Design review: a minibinder for a Bacillaceae competence protein

A tryptophan sits midway along the last helix of the target, a competence protein from Bacillaceae, and a 74-residue minibinder is modelled against that helix. All structures and outcomes here are computed predictions, and real binding may differ.

Target sequence: MEQTMRAVYRVSANTMAILPAAQGSIIYERNQTVVHCREKPLHIIRRSCLDGGSSLEGRLDAVRYKTKLARKLPIPINMEENWFAFPTAGLRDHDCCWVFYQHIDSVVASQGEGCHIYFRDQQMIAVKKSLYTLHRQLQRTGWIMSLFLIR

Starting binder: SPKDFVSPHLLKDPEFIEEVKELYREGVAKGLLSEETKEAYRRFLREGDEESLRRFAGAVFFELGQALLRRKEQ

The predicted pose of the binder on its target:
């Protein structure tokens, strides 16, 4: 697979995870496509919010209002398509990844530190966060989806 | 598992408890919740303790999240 560095990345139905890299981001998409982008993960997420019709800041405010949660907030990216993403760490954390809930099959502890997130197409990423941290983010995301979508 | 985790501070928040009950009622009305989750609700009503609330809330959050994804995929 030829590696091409994009200047701009737009989240799509195929976007499964956005990981920080030394220069920008590594994006994992369905069908074993890996994209390298100069933009940092948070910038890509911010653009995806604007593409969906409102700012990241407004969405964070809405989630805080509905849940009283303060940090590491899962957010809706596209409510019509049920795209919800959660961060694995604080938004300013150098190693913060963004993972799209609709693509996740399971999360398992890896030997040693961290976890493997398996996607529904059987691809996997490694995340250096505890199983409990990721389970918390999964639960929060399910809760937030329910609050935004059930009615 | 996602069903087993709810933040401890929320378990003591009356607004959170009422919100979970409202989500439960809506989930039942829409046919989105399993019999296991309905039993978790009945247990919470009988026992009223923090552990039964945690199990109830976790089950609701997990099942609604998954059910809403399945409806969209169809």
């Amino acid at each position: 697979m030829e590696q091409t560095m994009r200047a701009v990345y737009r989240v799509s139905a195929n976007t499964m995870a956005i990981l920080p890299a030394a220069q920008g981001s590594i994006i994992y998409e369905r069908n074993q496509t890996v994209v390298h982008c100069r933009e940092k993960p948070l910038h890509i997420i911010r653009r995806s919010c604007l593409d969906g019709g409102s700012s990241l800041e407004g969405r964070l405010d809405a989630v805080r209002y509905k849940t009283k949660l303060a940090r590491k907030l899962p957010i809706p990216i596209n409510m019509e398509e049920n795209w919800f993403a959660f961060p694995t760490a604080g938004l300013r954390d150098h190693d913060c990844c963004w993972v799209f809930y609709q693509h996740i099959d399971s999360v398992v502890a890896s030997q040693g530190e961290g976890c493997h997130i398996y996607f529904r197409d059987q691809q996997m990423i490694a995340v250096k966060k505890s199983l409990y941290t990721l389970h918390r983010q999964l639960q929060r995301t399910g809760w937030i989806m329910s609050l935004f979508l059930i009615r | 598992s996602p069903k087993d985790f709810v933040s401890p501070h929320l378990l003591k928040d009356p607004e959170f408890i009422e919100e979970v009950k409202e989500l439960y009622r809506e989930g039942v009305a829409k046919g989105l919740l399993s019999e296991e989750t309905k039993e978790a609700y009945r247990r919470f009503l009988r026992e009223g303790d923090e552990e039964s609330l945690r199990r109830f809330a976790g089950a609701v959050f997990f099942e609604l999240g998954q059910a809403l994804l399945r409806r969209k995929e169809q």

Each round makes two substitutions in the reference, meaning the best binder so far, which at first is the starting design.

Round 1. G to Y at position 65 and L to I at position 68: predicted binding deteriorates versus the reference. In the binder's fourth helix, G65 lies close to target Y101, G142, M145 and S146, while L68 rests on target M145 and L149. The variant cannot be placed reliably, so crowding by the tyrosine is only a plausible explanation.

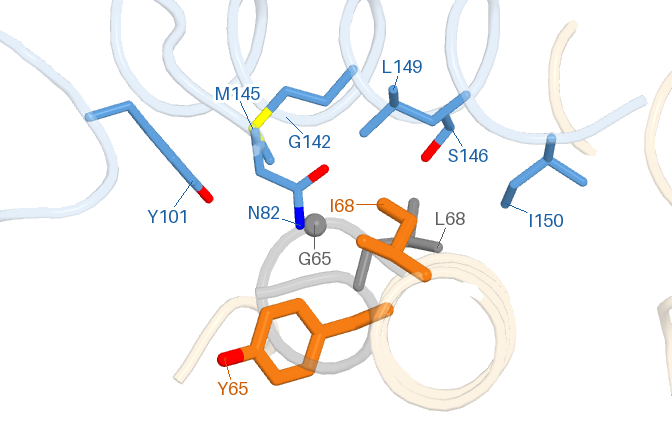
G to Y at position 65 and L to I at position 68, with old side chains gray, new ones orange, and target residues including Y101, M145 and L149 blue. Each close-up shows one of several predicted models, with close polar atoms joined by dashes; only those that persist from model to model count as bonds in the text.

Round 2. With F to Y at position 16 and E to R at position 26, the modelled association seems to deteriorate. In the reference, these second-helix residues lie against target W143 and I150, respectively. The added hydroxyl or the reversed charge could be responsible, but the new complex is too uncertain to say.

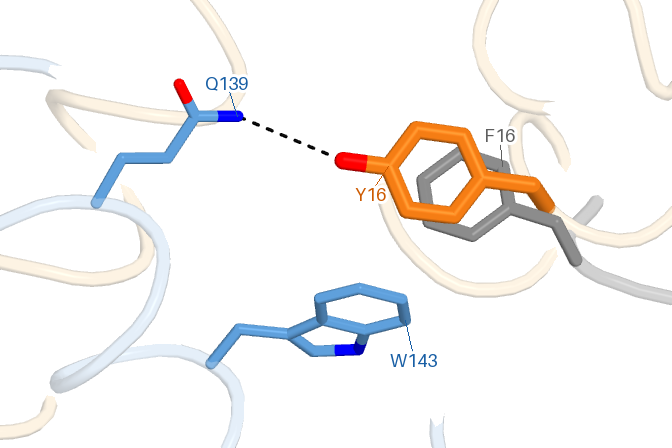
F to Y at position 16, with target Q139 and W143.

Round 3. If E to Q at position 19 and F to W at position 62 are introduced, binding is predicted to improve greatly. Binder E19 rests on target L147. Q19 keeps that contact, lies against target W143, and hydrogen bonds to both W143 and the backbone of target K66. An amide can donate hydrogen bonds where a carboxylate cannot, which may explain the fit. Binder W62 only grazes target Y101, though its contribution cannot be separated. Both substitutions carry forward.

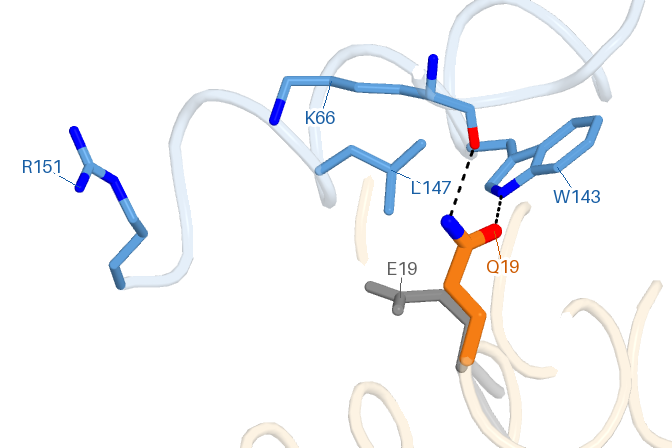
E to Q at position 19, with target K66, W143 and L147.

Round 4. With Q to W at position 19 and F to A at position 61, the binder is expected to rank far below the reference. Both original residues touch target W143, and no dependable arrangement emerges for the variant. Excess bulk at 19 and lost hydrophobic surface at 61 are both possible causes.

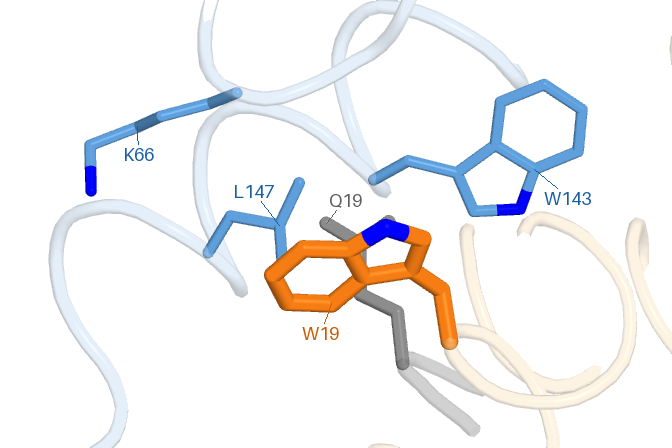
Q to W at position 19, with target K66, W143 and L147.

Round 5. S to E at position 7 and G to P at position 65: computed binding improves over the reference. Binder S7 has no lasting contact, whereas E7 lies along target R136, forms a salt bridge with R140 and makes a backbone hydrogen bond to Q139. Binder P65 turns the glycine's glancing contacts into packing against target Y101, G142 and M145, so its compact ring may fill a space too small for tyrosine. Both carry forward, although binder L68 loses its hold on target N82 and M145.

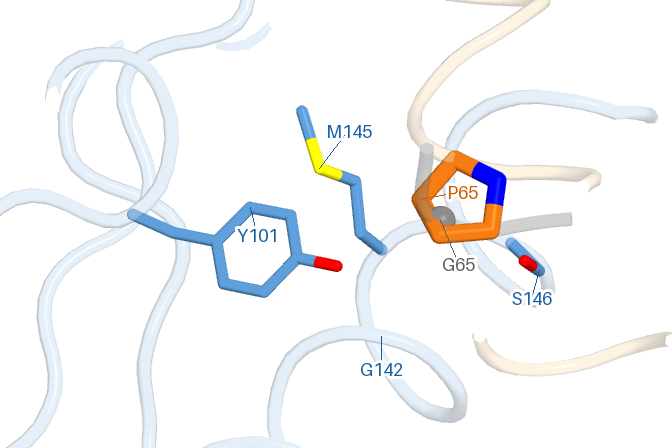
G to P at position 65, with target Y101, G142 and M145.

Round 6. With D to E at position 13 and L to P at position 23, the predicted association weakens. Binder position 13 keeps its charge but loses its salt bridge to target K68. Binder L23 covers target S146, L147 and I150, of which proline reaches only S146. Proline may also strain the second helix, but either substitution could account for the decline.

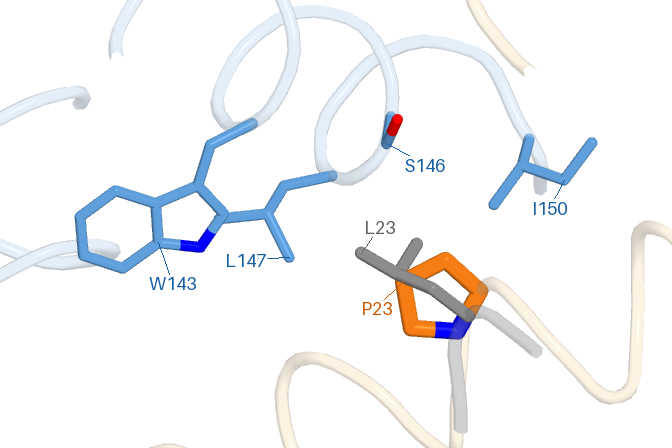
L to P at position 23, with target S146, L147 and I150.

Round 7. If the binder takes F to R at position 5 and E to L at position 7, predicted binding stays about the same. Binder F5 spans target Y132, H135, R136 and Q139, while R5 merely brushes R136. Binder L7 touches target Q139 and gives up the salt bridge to R140. The contacts do not explain why these losses cost so little. The reference is unchanged.

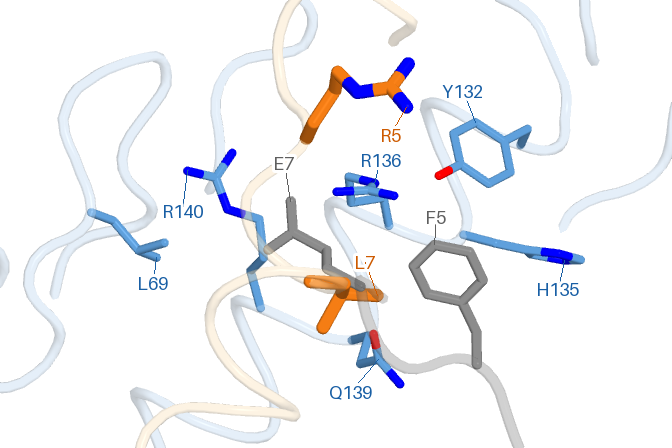
F to R at position 5 and E to L at position 7, with target Y132, R136, Q139 and R140.

Round 8. With F to W at position 16 and Q to F at position 19, the binder falls far below the reference in predicted binding. Binder W16 still meets target W143. Binder F19 lies against target W143 and L147 but cannot make the glutamine's hydrogen bonds. Binder L23 also loses target L147, and binder F61 loses target Q139, suggesting that the two larger side chains displace their neighbours.

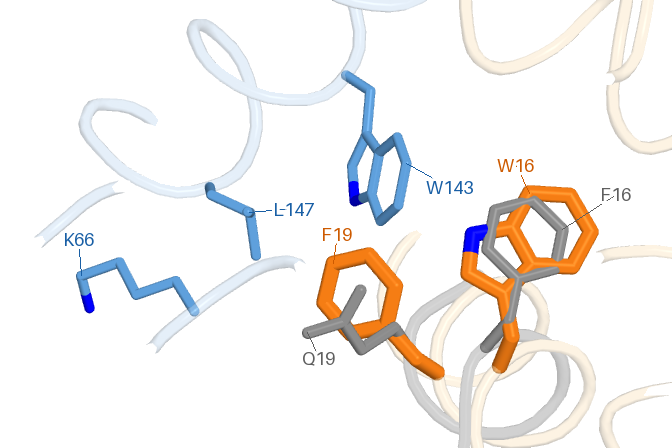
F to W at position 16 and Q to F at position 19, with target K66, W143 and L147.

Round 9. Q to I at position 19 and F to T at position 61: modelled binding holds steady, and the reference stays. Binder I19 contacts target W143 and L147 without hydrogen bonds, and binder T61 keeps W143 but releases target Q139. Unless the two changes offset each other, neither the amide nor the aromatic ring is indispensable. Moderate size may be what suits position 19.

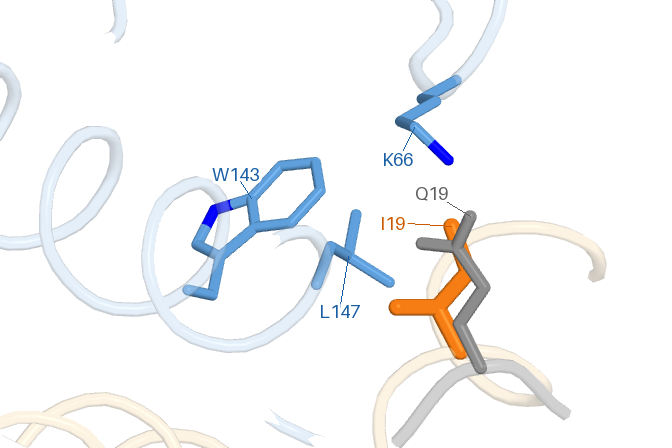
Q to I at position 19, with target K66, W143 and L147.

Round 10. With D to G at position 13 and L to F at position 64, the computed association deteriorates sharply. Glycine removes the salt bridge to target K68 and may loosen the binder's loop. Binder F64 meets target S146 and I150 as leucine does, but binder K30 loses I150, perhaps because the ring crowds it. Neither effect is isolated.

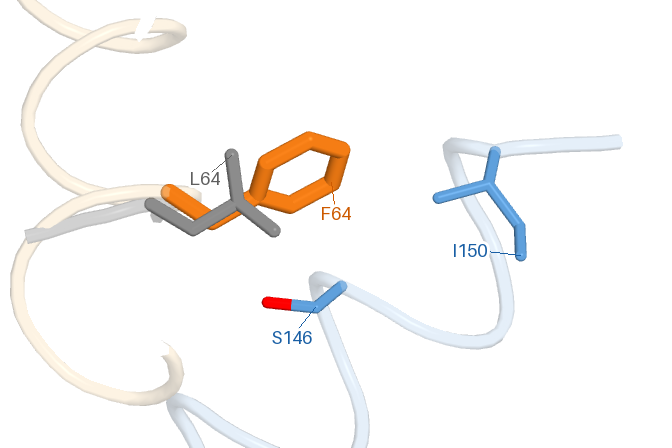
L to F at position 64, with target S146 and I150.

Round 11. If V to L at position 6 and K to Q at position 30 are introduced, binding is expected to improve. Binder V6 only skims target Q139. The longer L6 reaches target Y132, H135, R136 and Q139, with a backbone hydrogen bond to the last. The loop appears to resettle: binder F5 leaves the first three of these and gains target W143, and binder D4 adds a backbone hydrogen bond to Q139. Binder Q30 has only faint contact with target I150 and R151, where lysine rests on I150. Both substitutions join the reference.

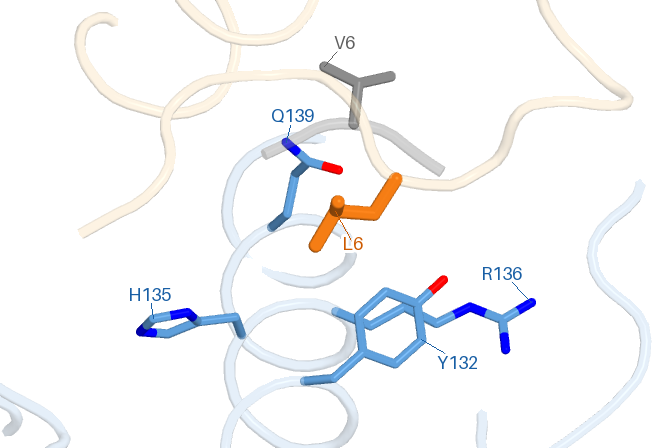
V to L at position 6, with target Y132, H135, R136 and Q139.

Round 12. With E to Y at position 15 and L to N at position 23, the binder is predicted to rank alongside the reference. Binder Y15 replaces a salt bridge to target K68 with packing, and binder N23 keeps only target I150 of the leucine's three partners. This tolerance hints that reduced packing at 23 does not by itself explain round 6. Neither substitution is kept.

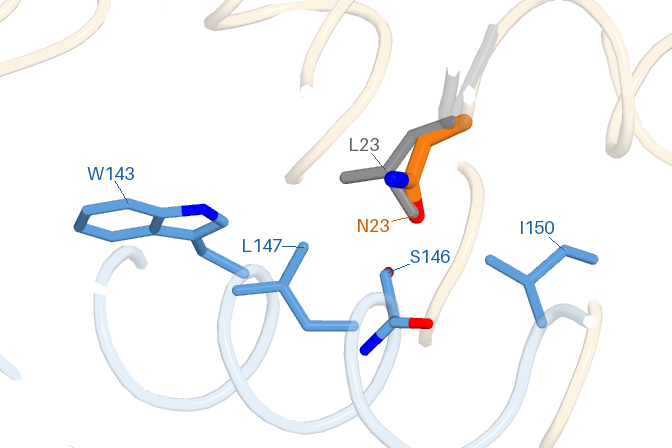
L to N at position 23, with target S146, L147 and I150.

Round 13. G to F at position 27 and L to F at position 69: predicted binding deteriorates greatly. Binder F27 presses on target I150, which glycine hardly reaches, while binder F69 retains target Y101, Q102 and M145 but loses N82. Binder Q19 loses its bond to target K66, and binder L23 loses target L147, so the added bulk may push the second helix out of place.

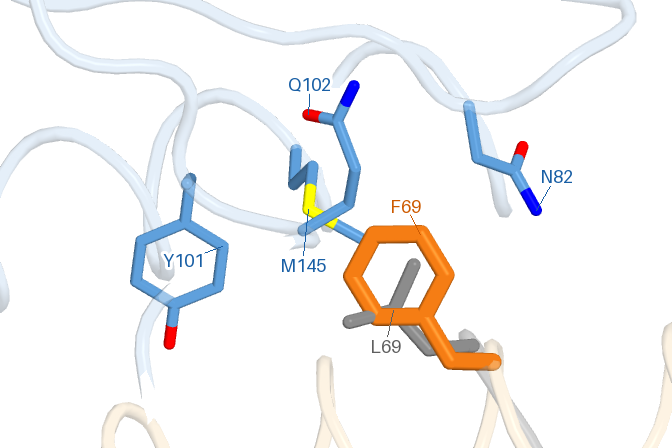
L to F at position 69, with target N82, Y101, Q102 and M145.

Round 14. With L to E at position 6 and E to Q at position 15, the modelled association seems to hold. Binder E6 keeps target Y132 and R136 but lets go of H135 and Q139, and attraction to the nearby arginine may compensate. Binder Q15 hydrogen bonds to target K68 in place of the salt bridge. The reference stands.

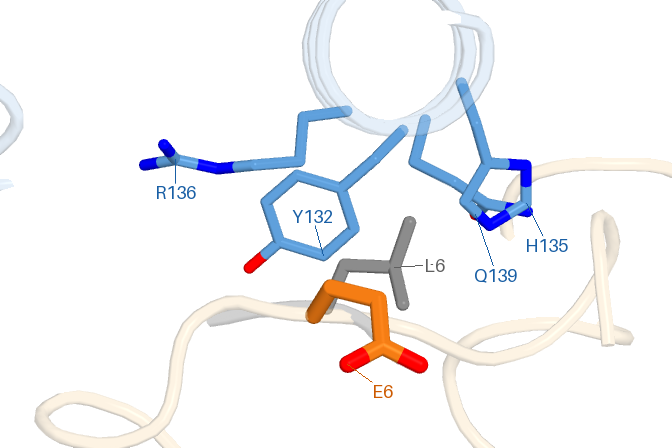
L to E at position 6, with target Y132, H135, R136 and Q139.

Round 15. If F to L at position 5 and Q to E at position 19 are introduced, binding is predicted to weaken. Binder L5 trades packing on target Q139 and W143 for a backbone hydrogen bond to Q139, and its neighbour L6 loses target Y132, H135 and R136. Binder E19 still bonds to W143 but not to the backbone of target K66. This fits the donor argument of round 3, although the loop changes could matter as much.

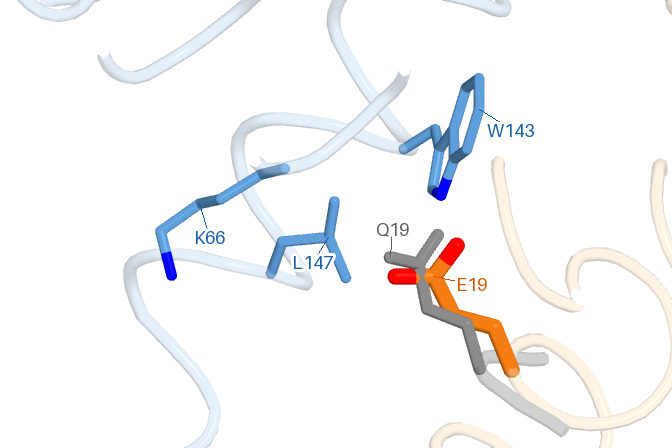
Q to E at position 19, with target K66, W143 and L147.

Round 16. With S to L at position 1 and L to Y at position 69, the binder is expected to rank below the reference. Binder position 1 gains only a light touch on target H135 and L138. Binder Y69 loses target Y101, binder Q66 loses its hydrogen bond to that tyrosine, and binder K72 loses its bond to the backbone of target E80. As in round 13, an aromatic ring may fit poorly at 69.

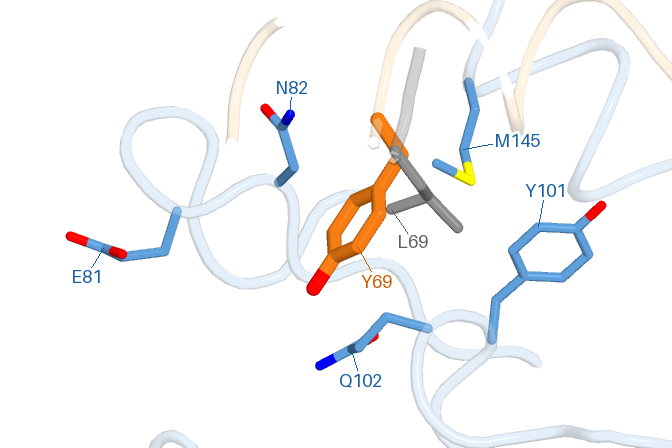
L to Y at position 69, with target N82, Y101, Q102 and M145.

Round 17. E to I at position 7 and F to R at position 61: computed binding drops far below the reference. Binder E7 forms salt bridges with target R136 and R140, whereas I7 finds no stable partner. Binder R61 keeps target W143 but loses Q139. Since leucine at 7 and threonine at 61 are tolerated in earlier pairs, a positive charge beside this arginine-bearing helix is the likelier cause, though it is not tested alone.

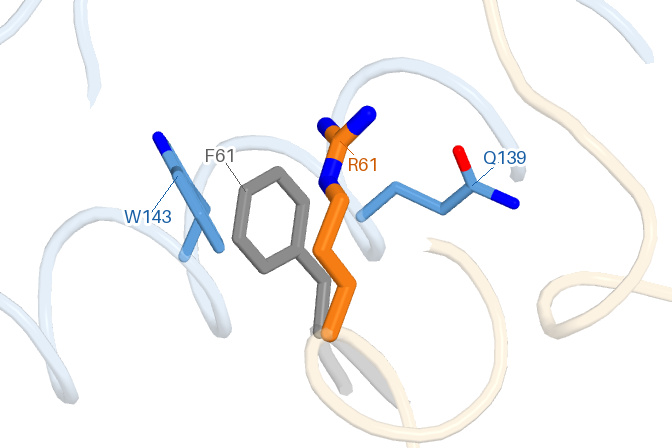
F to R at position 61, with target Q139 and W143.

The best design is the reference from round 11, which has a confidently modelled interface and is predicted to bind far better than the start. It carries L6, E7, Q19, Q30, W62 and P65.

Final binder: SPKDFLEPHLLKDPEFIEQVKELYREGVAQGLLSEETKEAYRRFLREGDEESLRRFAGAVFWELPQALLRRKEQ

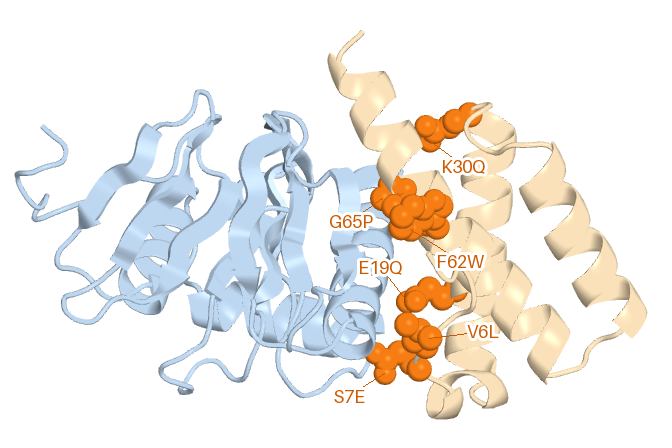
The final complex, with the target pale blue, the binder pale orange and side chains that differ from the start as orange spheres.

The predictions favor a binder that surrounds target W143 with mostly hydrophobic side chains, here F5, L10, F16 and F61. They also favor a medium-sized, uncharged residue at binder position 19, where glutamine adds hydrogen bonds and isoleucine appears acceptable. In the binder's fourth helix, the preferred set is compact P65 over target G142, leucines at 64 and 68 against target S146 and I150, and L69 against target Y101 and M145, with binder Q66 and K72 supplying hydrogen bonds. Binder L6 and E7 suit the target stretch from Y132 to R140, and binder D13 pairs with target K68. Binder positions 6, 7, 15 and 23 each show some latitude.

Because substitutions come in pairs, the cautions remain inferences. The predictions disfavor designs with aromatic rings at binder positions 19, 27, 64, 65 or 69, a larger side chain than phenylalanine at 16, proline at 23, arginine at 61, or a replacement for D13 that loses its salt bridge.